Changing a minibinder against a Sphingopyxis cupin

The target is a cupin type-2 domain-containing protein from an unclassified Sphingopyxis.

Target sequence: MEKTALTWTDDVSDPLFGIWRFVDPAANVIEIGTGRFAAGQKMPETGNSQHPLREISIILEGEIETKSGGKTERLRAGDIVTIPPHQIQNSRFVADTKLVYIFFGHRRCREDEDS

Starting minibinder, the first template: SREEAERAFMEKMNRFLQRLTRDGGIGPFAALALYYRFRKAYREAAERRGGRREATEREAAREIARITDEFARAEDLPRRTIRRWLDRALAEPD

Structure prediction before any mutation:
Amino acid sequence: MEKTALTWTDDVSDPLFGIWRFVDPAANVIEIGTGRFAAGQKMPETGNSQHPLREISIILEGEIETKSGGKTERLRAGDIVTIPPHQIQNSRFVADTKLVYIFFGHRRCREDEDS
Amino acid sequence: SREEAERAFMEKMNRFLQRLTRDGGIGPFAALALYYRFRKAYREAAERRGGRREATEREAAREIARITDEFARAEDLPRRTIRRWLDRALAEPD
């Protein structure tokens, strides 16, 4: 059994603090960390993103407008959101925000021959 | 202008990072964190090079390659492949 506390960076230009990352021999990954962001930041800065891992985010403070899977949601303190693998998303931080993120699943890096 | 040059360069970095999330399997928060590190590297290079575009971009690209390689190593990602994606993005026309 291991216990730690939430830790945050002190600068929104370095928004993430990684807490734990677990990788097993089958390349299954579980990552947990914290993020802090300023009102007006966008993720990504332009366009959309997607990734092969399932995302769970727990909003502790602030407010985010997230567009994903054809839906738009406002996420506030106390909300928990999940985004399935490969679902296209973008977010705008409406207020200064602190969250906990968890990513998990099978990480596969695609080689250039498929792109 | 200096602002236009930065915007064009950072759009290339955003495309690289979108590829890295999609095909490299990193999350959007990590991509955003890298975006800010890349922008900082660009701005520091611009300050040192007096805003001269070619010199700024060469220096920034070198530091961004270092940051990217360090990240790929720490994340146990295929470093050669990731570097090719970065080099391709840097080579794109504005």
């Amino acid at each position: 059994m291991e216990k730690t506390a939430l830790t945050w960076t002190d600068d929104v230009s370095d928004p993430l603090f990684g807490i734990w990352r677990f990788v097993d021999p089958a390349a299954n990954v579980i990552e947990i960390g914290t993020g802090r962001f300023a009102a007006g930041q966008k993720m990504p800065e332009t366009g959309n993103s997607q990734h092969p891992l399932r995302e769970i985010s727990i909003i502790l403070e602030g407010e985010i407008e997230t567009k994903s899977g054809g839906k738009t949601e406002r996420l506030r303190a106390g909300d928990i959101v999940t985004i399935p693998p490969h679902q296209i998303q973008n977010s705008r931080f409406v207020a200064d925000t602190k969250l906990v993120y968890i990513f998990f699943g099978h990480r596969r890096c695609r080689e250039d021959e498929d792109s | 202008s200096r602002e236009e040059a930065e915007r064009a360069f950072m759009e290339k970095m955003n495309r690289f990072l979108q590829r890295l999330t999609r095909d490299g399997g990193i999350g959007p928060f990590a991509a955003l964190a890298l975006y800010y590190r890349f922008r900082k590297a660009y701005r520091e290079a611009a300050e040192r090079r007096g805003g001269r575009r070619e010199a700024t971009e060469r220096e920034a690209a070198r530091e961004i390659a270092r940051i990217t390689d360090e990240f790929a190593r720490a994340e146990d990602l295929p470093r050669r492949t990731i570097r090719r994606w970065l080099d391709r993005a840097l080579a794109e026309p504005d």

All structures here are modeled, so every binding effect is a prediction rather than a measurement.

Problem: The binder's Asp23 forms a salt bridge and a backbone hydrogen bond with target Arg110, while its Ile26 grazes target His51. Would you expect Asp23 to Tyr with Ile26 to Gln to loosen the binder's hold?

Solution: Yes, the predicted hold loosens, and the mutant cannot be placed reliably. Losing the charge pair may matter, but either change could be responsible.

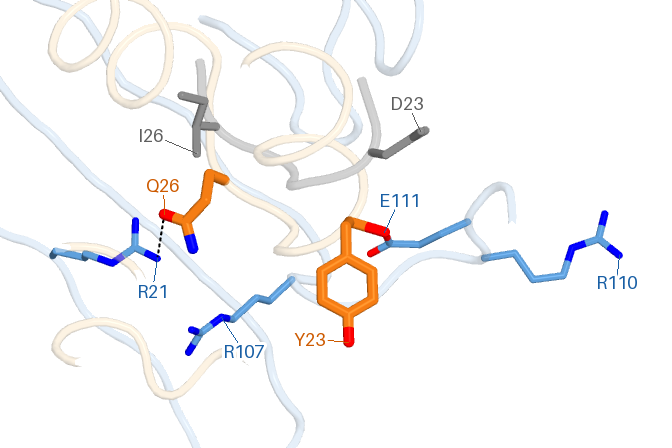
Asp23 to Tyr and Ile26 to Gln near target Arg21, Arg107, Arg110 and Glu111, with old side chains gray, new ones orange and target residues blue. Dashes in these pictures mark polar contacts in a single prediction; a bond that most other predictions lack is treated as absent in the text.

Problem: Binder Thr21 hydrogen-bonds to the backbone of target Gln50, and binder Glu70 has no lasting contact. Would Thr21 to Asn with Glu70 to Asp be a step backward?

Solution: Yes, predicted binding worsens, leaving no dependable binding mode. Both new residues suit helices poorly, which could unsettle the fold.

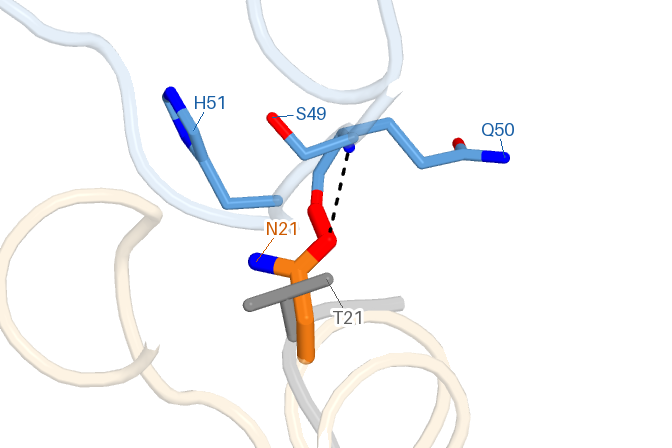
Thr21 to Asn near target Ser49, Gln50 and His51.

Problem: Binder Tyr36 rests against target Ser13, Pro15 and Gln41, hydrogen-bonding to the last. Binder Glu75 forms salt bridges and backbone hydrogen bonds with target Arg21 and Arg107, but lies near the like-charged target Glu31. How does Tyr36 to Leu with Glu75 to Arg look for binding?

Solution: Very promising: predicted binding improves greatly, and this mutant becomes the template. Leu36 still meets Ser13 and Pro15. Arg75 lies against Arg21 despite their shared charge, keeping that backbone hydrogen bond. Relief of repulsion from Glu31 may help, though neither change is tested alone.

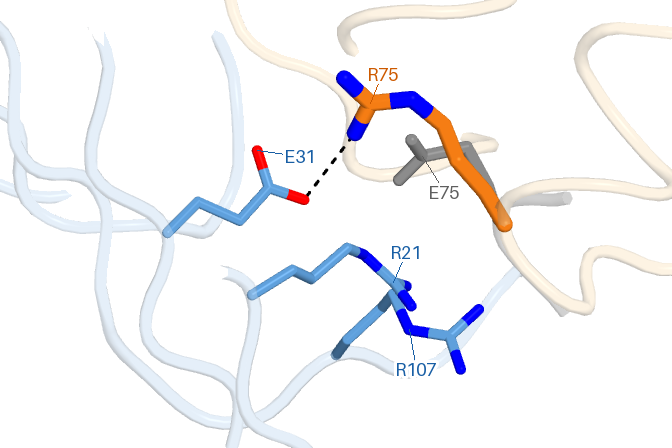
Glu75 to Arg near target Arg21, Glu31 and Arg107.

Problem: Phe71, in the binder's third helix, has no lasting target contact. Does Phe71 to Tyr do anything to binding at all?

Solution: Not really, it is predicted to be neutral, and the template stays. The added hydroxyl finds no partner on the target.

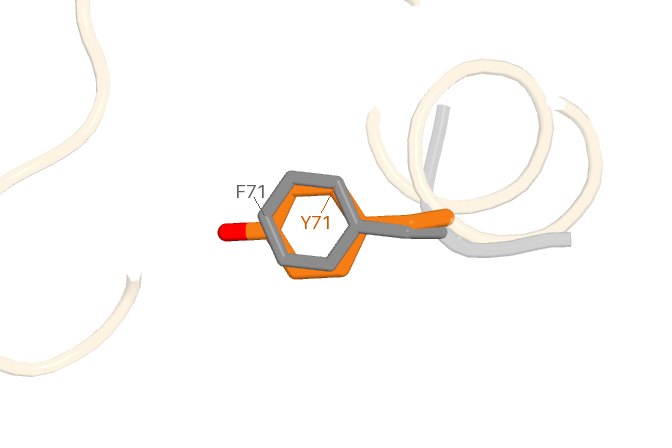
Phe71 to Tyr, with no target residue close enough to draw.

Problem: Leu32, in the binder's second helix, sits against target Phe37, Gln41 and Met43. Could you assess whether Leu32 to Val makes a better or a worse binder?

Solution: Neither; predicted binding stays comparable, and Leu32 remains. Valine reaches the same residues, suggesting that a smaller hydrophobic side chain suffices.

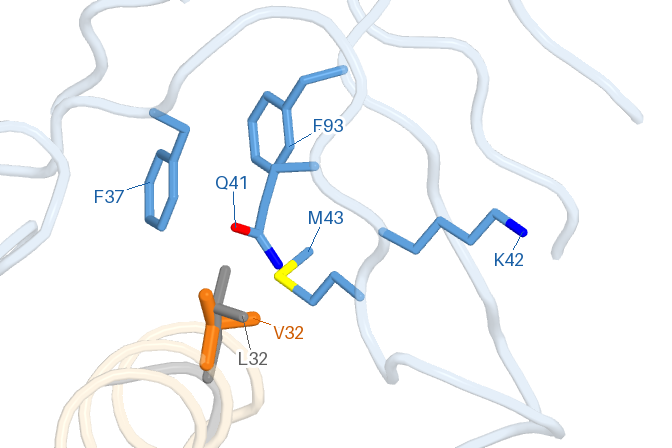
Leu32 to Val near target Phe37, Gln41, Lys42, Met43 and Phe93.

Problem: Binder Phe29 nestles among target Leu16, Phe37, Met43, Leu99, Tyr101 and Phe103, with binder Leu32 nearby on Phe37, Gln41 and Met43. Would you expect Phe29 to Met with Leu32 to Met to loosen the hold?

Solution: Yes, the predicted hold loosens sharply, and no trustworthy pose emerges. A flexible methionine probably fills this aromatic pocket less well than a ring, although the second change may contribute.

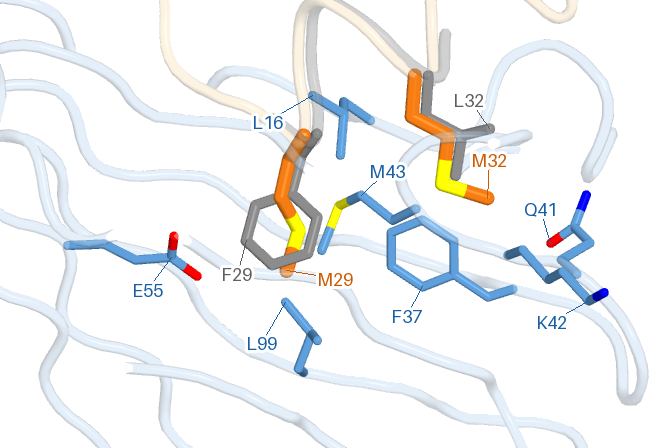
Phe29 to Met and Leu32 to Met near target Leu16, Phe37, Met43 and Leu99.

Problem: Pro28, at the start of the binder's second helix, fits against target Met43, His51 and Phe103. Would Pro28 to Tyr be a step backward?

Solution: Yes, a long one: predicted binding is far worse and the placement becomes uncertain. Tyrosine may be too bulky, and it lacks the rigidity with which proline starts a helix.

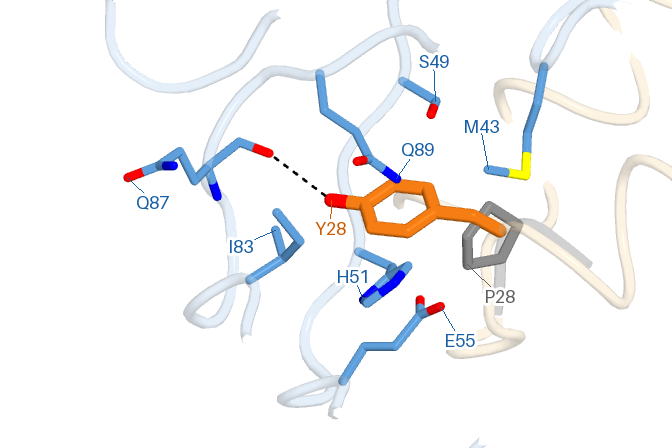
Pro28 to Tyr near target Met43, Ser49, His51 and Gln89.

Problem: In the template, Glu11 hydrogen-bonds to target Thr46, and Arg75 leans on target Arg21 with a backbone hydrogen bond. How does Glu11 to Tyr with Arg75 to Ala look for binding?

Solution: Very poor; predicted binding deteriorates greatly, with no reliable pose. Alanine cannot match arginine's reach, and tyrosine may disrupt the Thr46 bond, but their effects cannot be separated.

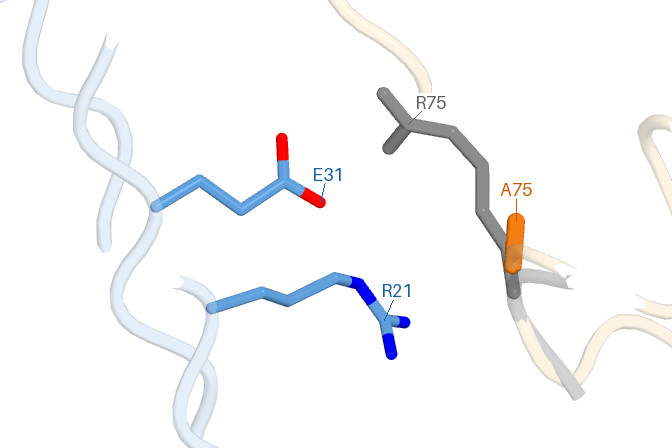
Arg75 to Ala, laid onto the template's pose, near target Arg21 and Glu31.

Problem: The binder's loop residue Gly27 only brushes target His51 and Phe103, while its Phe29 fills the pocket lined by target Leu16, Phe37, Met43, Leu99, Tyr101 and Phe103. Does Gly27 to Thr with Phe29 to Tyr do anything to binding?

Solution: Yes, it strengthens predicted binding, and both changes enter the template. Thr27 settles against Phe103. Tyr29 keeps the ring's contacts and adds a hydrogen bond to target Ser57, so the pocket appears to welcome a polar tip. Either change, or both, may explain the gain.

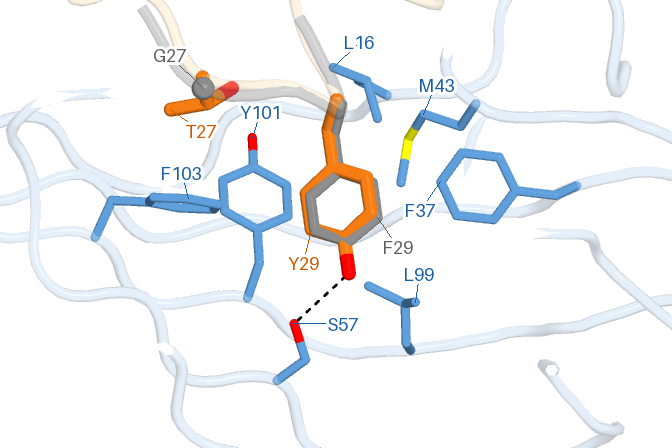
Phe29 to Tyr and Gly27 to Thr near target Phe37, Ser57, Tyr101 and Phe103.

Problem: Binder Asn14 hydrogen-bonds to both the backbone and side chain of target Thr46, and binder Arg80 skims target Glu111. Would you judge that Asn14 to Lys with Arg80 to Asn makes a better or a worse binder?

Solution: A worse binder, by prediction, so the template stays. Lys14 touches target Glu45 and still bonds to Thr46, but not to its backbone. Binder Glu11 and Gln18 also lose bonds to Thr46. This thinner network may outweigh the backbone hydrogen bond that Asn80 gains with Glu111.

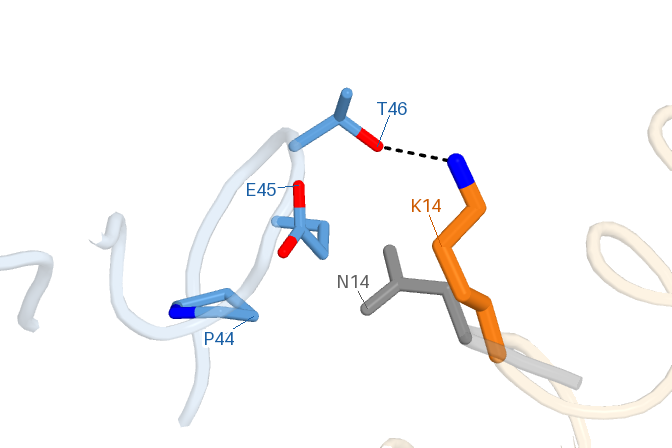
Asn14 to Lys near target Pro44, Glu45 and Thr46.

Problem: Binder Leu32 contacts target Phe37, Gln41 and Met43, and binder Thr81 hydrogen-bonds to target Glu111. Would you expect Leu32 to Met with Thr81 to Arg to loosen the hold?

Solution: Yes, it loosens in the model. Met32 keeps leucine's contacts and also reaches target Phe93, while Arg81 leaves Glu111 to lie against target Asp114. Binder Leu77 loses touch with target Arg107. The lost contacts could be the cost, but methionine is not ruled out.

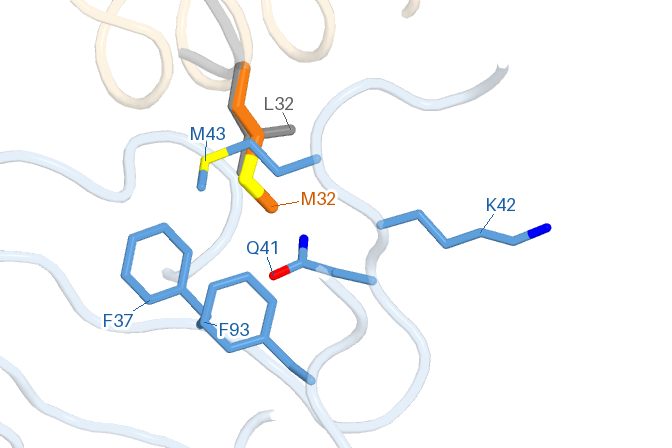
Leu32 to Met near target Phe37, Gln41, Met43 and Phe93.

Problem: Arg49, in the binder's second helix, makes no sustained target contact. Would Arg49 to His be a step backward?

Solution: No, the prediction is more like standing still, and the template stays. Histidine is likewise clear of the interface.

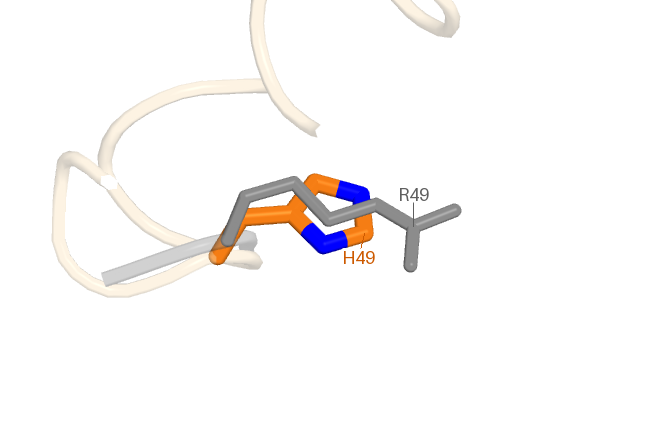
Arg49 to His, with no target residue close enough to draw.

Problem: Binder Thr27 rests on target Phe103. How does Thr27 to Glu look for binding?

Solution: Poor; predicted binding deteriorates. Glu27 keeps the Phe103 contact and forms a salt bridge with target Arg107, but it also approaches target Glu31. Repulsion, and the cost of taking a charge out of water, plausibly outweigh the new bridge.

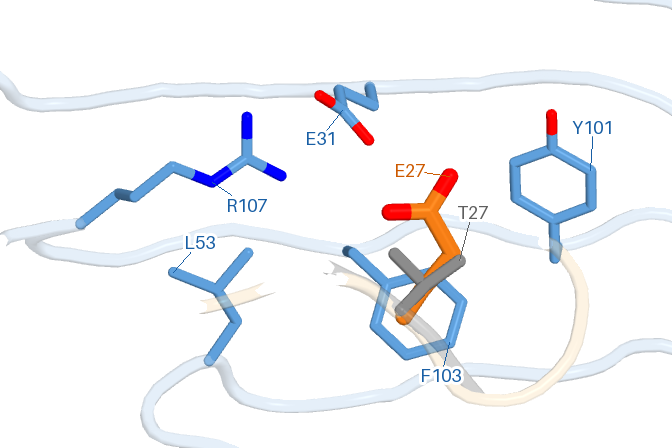
Thr27 to Glu near target Glu31, Tyr101, Phe103 and Arg107.

Problem: Gln18, in the binder's first helix, hydrogen-bonds to the backbone of target Thr46 and Asn48. Does Gln18 to Lys do anything to binding at all?

Solution: Not really, the predicted effect is neutral, and Gln18 remains. Lysine keeps the Thr46 bond and trades the Asn48 bond for contact with target Pro44 and Gly47, apparently an even exchange.

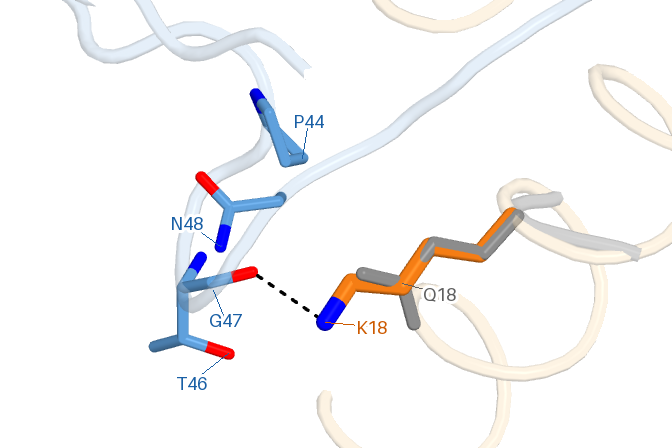
Gln18 to Lys near target Pro44, Thr46, Gly47 and Asn48.

Problem: The backbone of the binder's loop residue Gly25 hydrogen-bonds to target Arg107. Could you assess whether Gly25 to Tyr makes a better or a worse binder?

Solution: A better binder, by prediction, and the new template. Tyr25 loses that bond and only grazes target Cys109, so its own contacts do not explain the gain. Replacing flexible glycine may reshape the loop: binder Ile26 gains a backbone hydrogen bond to target His51. Meanwhile, binder Gln18 swaps its hydrogen bonds for contact with target Pro44 and Ser49, and binder Pro28 leaves target Met43.

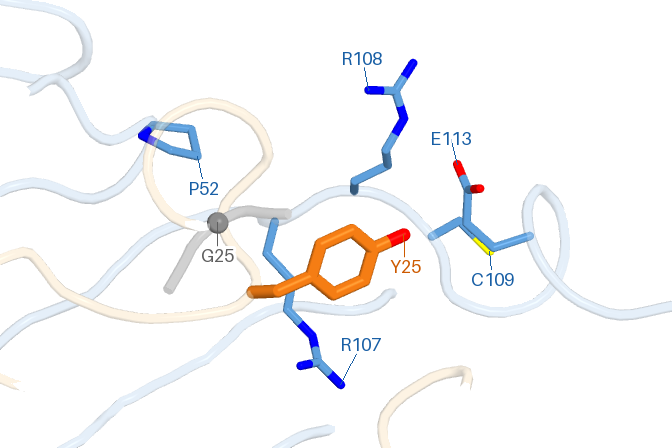
Gly25 to Tyr near target Pro52, Arg107, Arg108 and Cys109.

Problem: Binder Arg49 and Phe71 still lack lasting target contacts. Would you expect Arg49 to His together with Phe71 to Tyr to loosen the hold?

Solution: No, the predicted hold is about the same, and neither change is kept. Together, as separately, they stay off the interface.

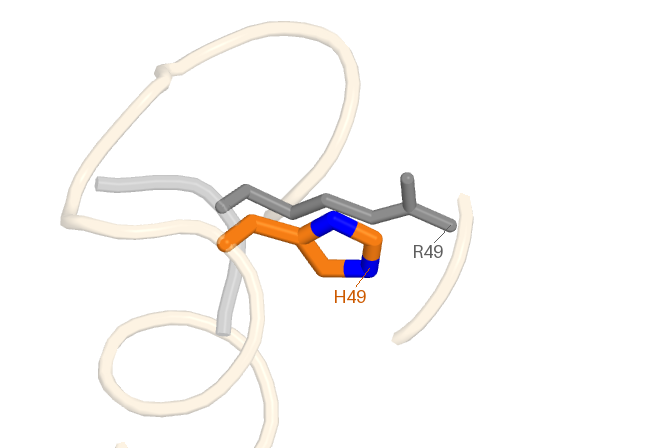
Arg49 to His, with no target residue close enough to draw.

Problem: Binder Tyr25 lightly touches target Cys109, and binder Leu32 now lies against target Phe37 and Met43. Would Tyr25 to Phe with Leu32 to Arg be a step backward?

Solution: Yes, predicted binding worsens. Phe25 meets target Arg110. Arg32 keeps leucine's contacts, hydrogen-bonds to target Gln41 and the Lys42 backbone, and forms a salt bridge with target Glu45. These gains do not explain the decline; a charge on a hydrophobic patch may be costly, or the missing hydroxyl at 25 may matter.

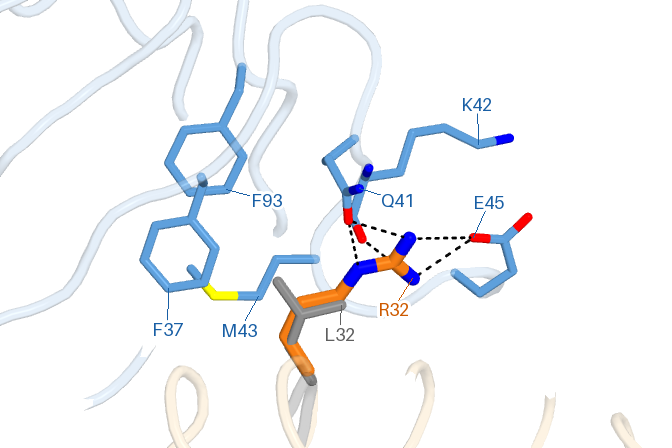
Leu32 to Arg near target Phe37, Gln41, Lys42, Met43 and Glu45.

Problem: Binder Asp23 now only brushes target Pro52 and Arg108, and binder Glu47 has no lasting contact. How does Asp23 to Glu with Glu47 to Arg look for binding?

Solution: Unremarkable, with predicted binding about the same and the template retained. The longer Glu23 forms a salt bridge with Arg108, while Arg47 stays off the target. Competition from water may leave the bridge worth little.

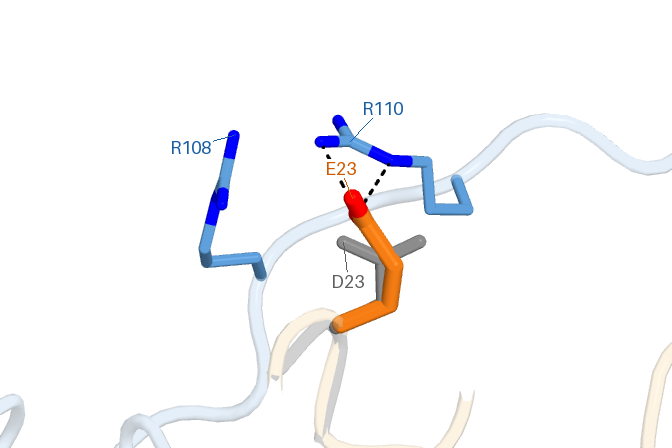
Asp23 to Glu near target Arg108 and Arg110.

Problem: Binder Pro28 sits against target His51 and Phe103. Does Pro28 to Ala do anything to binding at all?

Solution: Yes, it greatly weakens predicted binding, so Pro28 stays. Alanine only skims target Met43, Ser49, His51 and Gln89, and binder Ile26 loses its bond to His51. With both larger and smaller replacements faring badly, proline's shape and rigidity seem to matter.

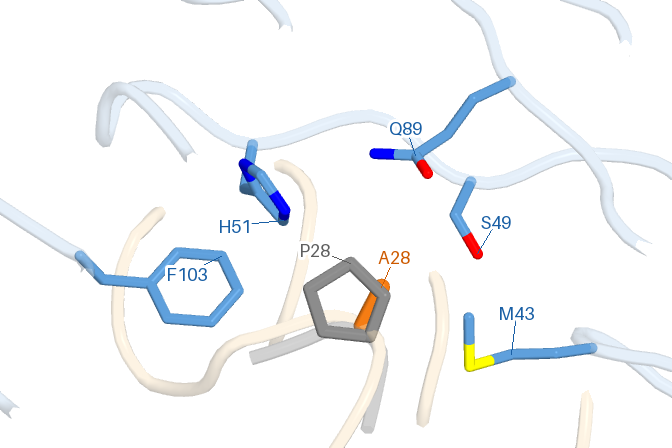
Pro28 to Ala near target Met43, Ser49, His51, Gln89 and Phe103.

The best design carries Gly25 to Tyr, Gly27 to Thr, Phe29 to Tyr, Tyr36 to Leu and Glu75 to Arg. It is predicted to bind far better than the start, with a confidently modeled interface.

Final sequence: SREEAERAFMEKMNRFLQRLTRDGYITPYAALALYLRFRKAYREAAERRGGRREATEREAAREIARITDEFARARDLPRRTIRRWLDRALAEPD

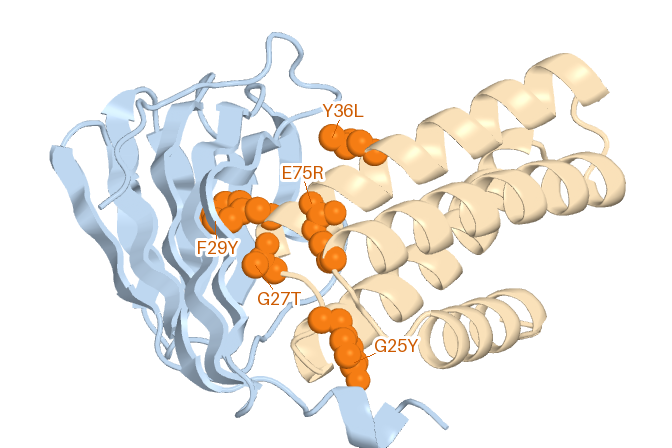
The final complex, with the target pale blue, the binder pale orange and side chains that differ from the start as orange spheres.

The predictions favor an interface centered on the binder's second helix. Position 28 wants proline against target His51 and Phe103. Position 29 suits an aromatic ring in the target's hydrophobic pocket, where tyrosine in the final model also hydrogen-bonds to target Glu55 and Ser57. Position 32 suits leucine or valine over target Phe37 and Met43.

In the preceding loop, the predictions favor tyrosine over glycine at 25 and threonine over glutamate at 27. Binder Asn14, which bonds to target Thr46, and binder Thr21, now against target His51, look worth keeping. So do binder Leu36 and Arg75, though their benefit is seen only as a pair.

The predictions argue against replacing Pro28 or placing an acid near target Glu31. They also urge caution with methionine at 29 and methionine or arginine at 32, each tried only alongside another change. Extra salt bridges do not by themselves promise tighter predicted binding, and the changes at 49 and 71, away from the target, make little difference.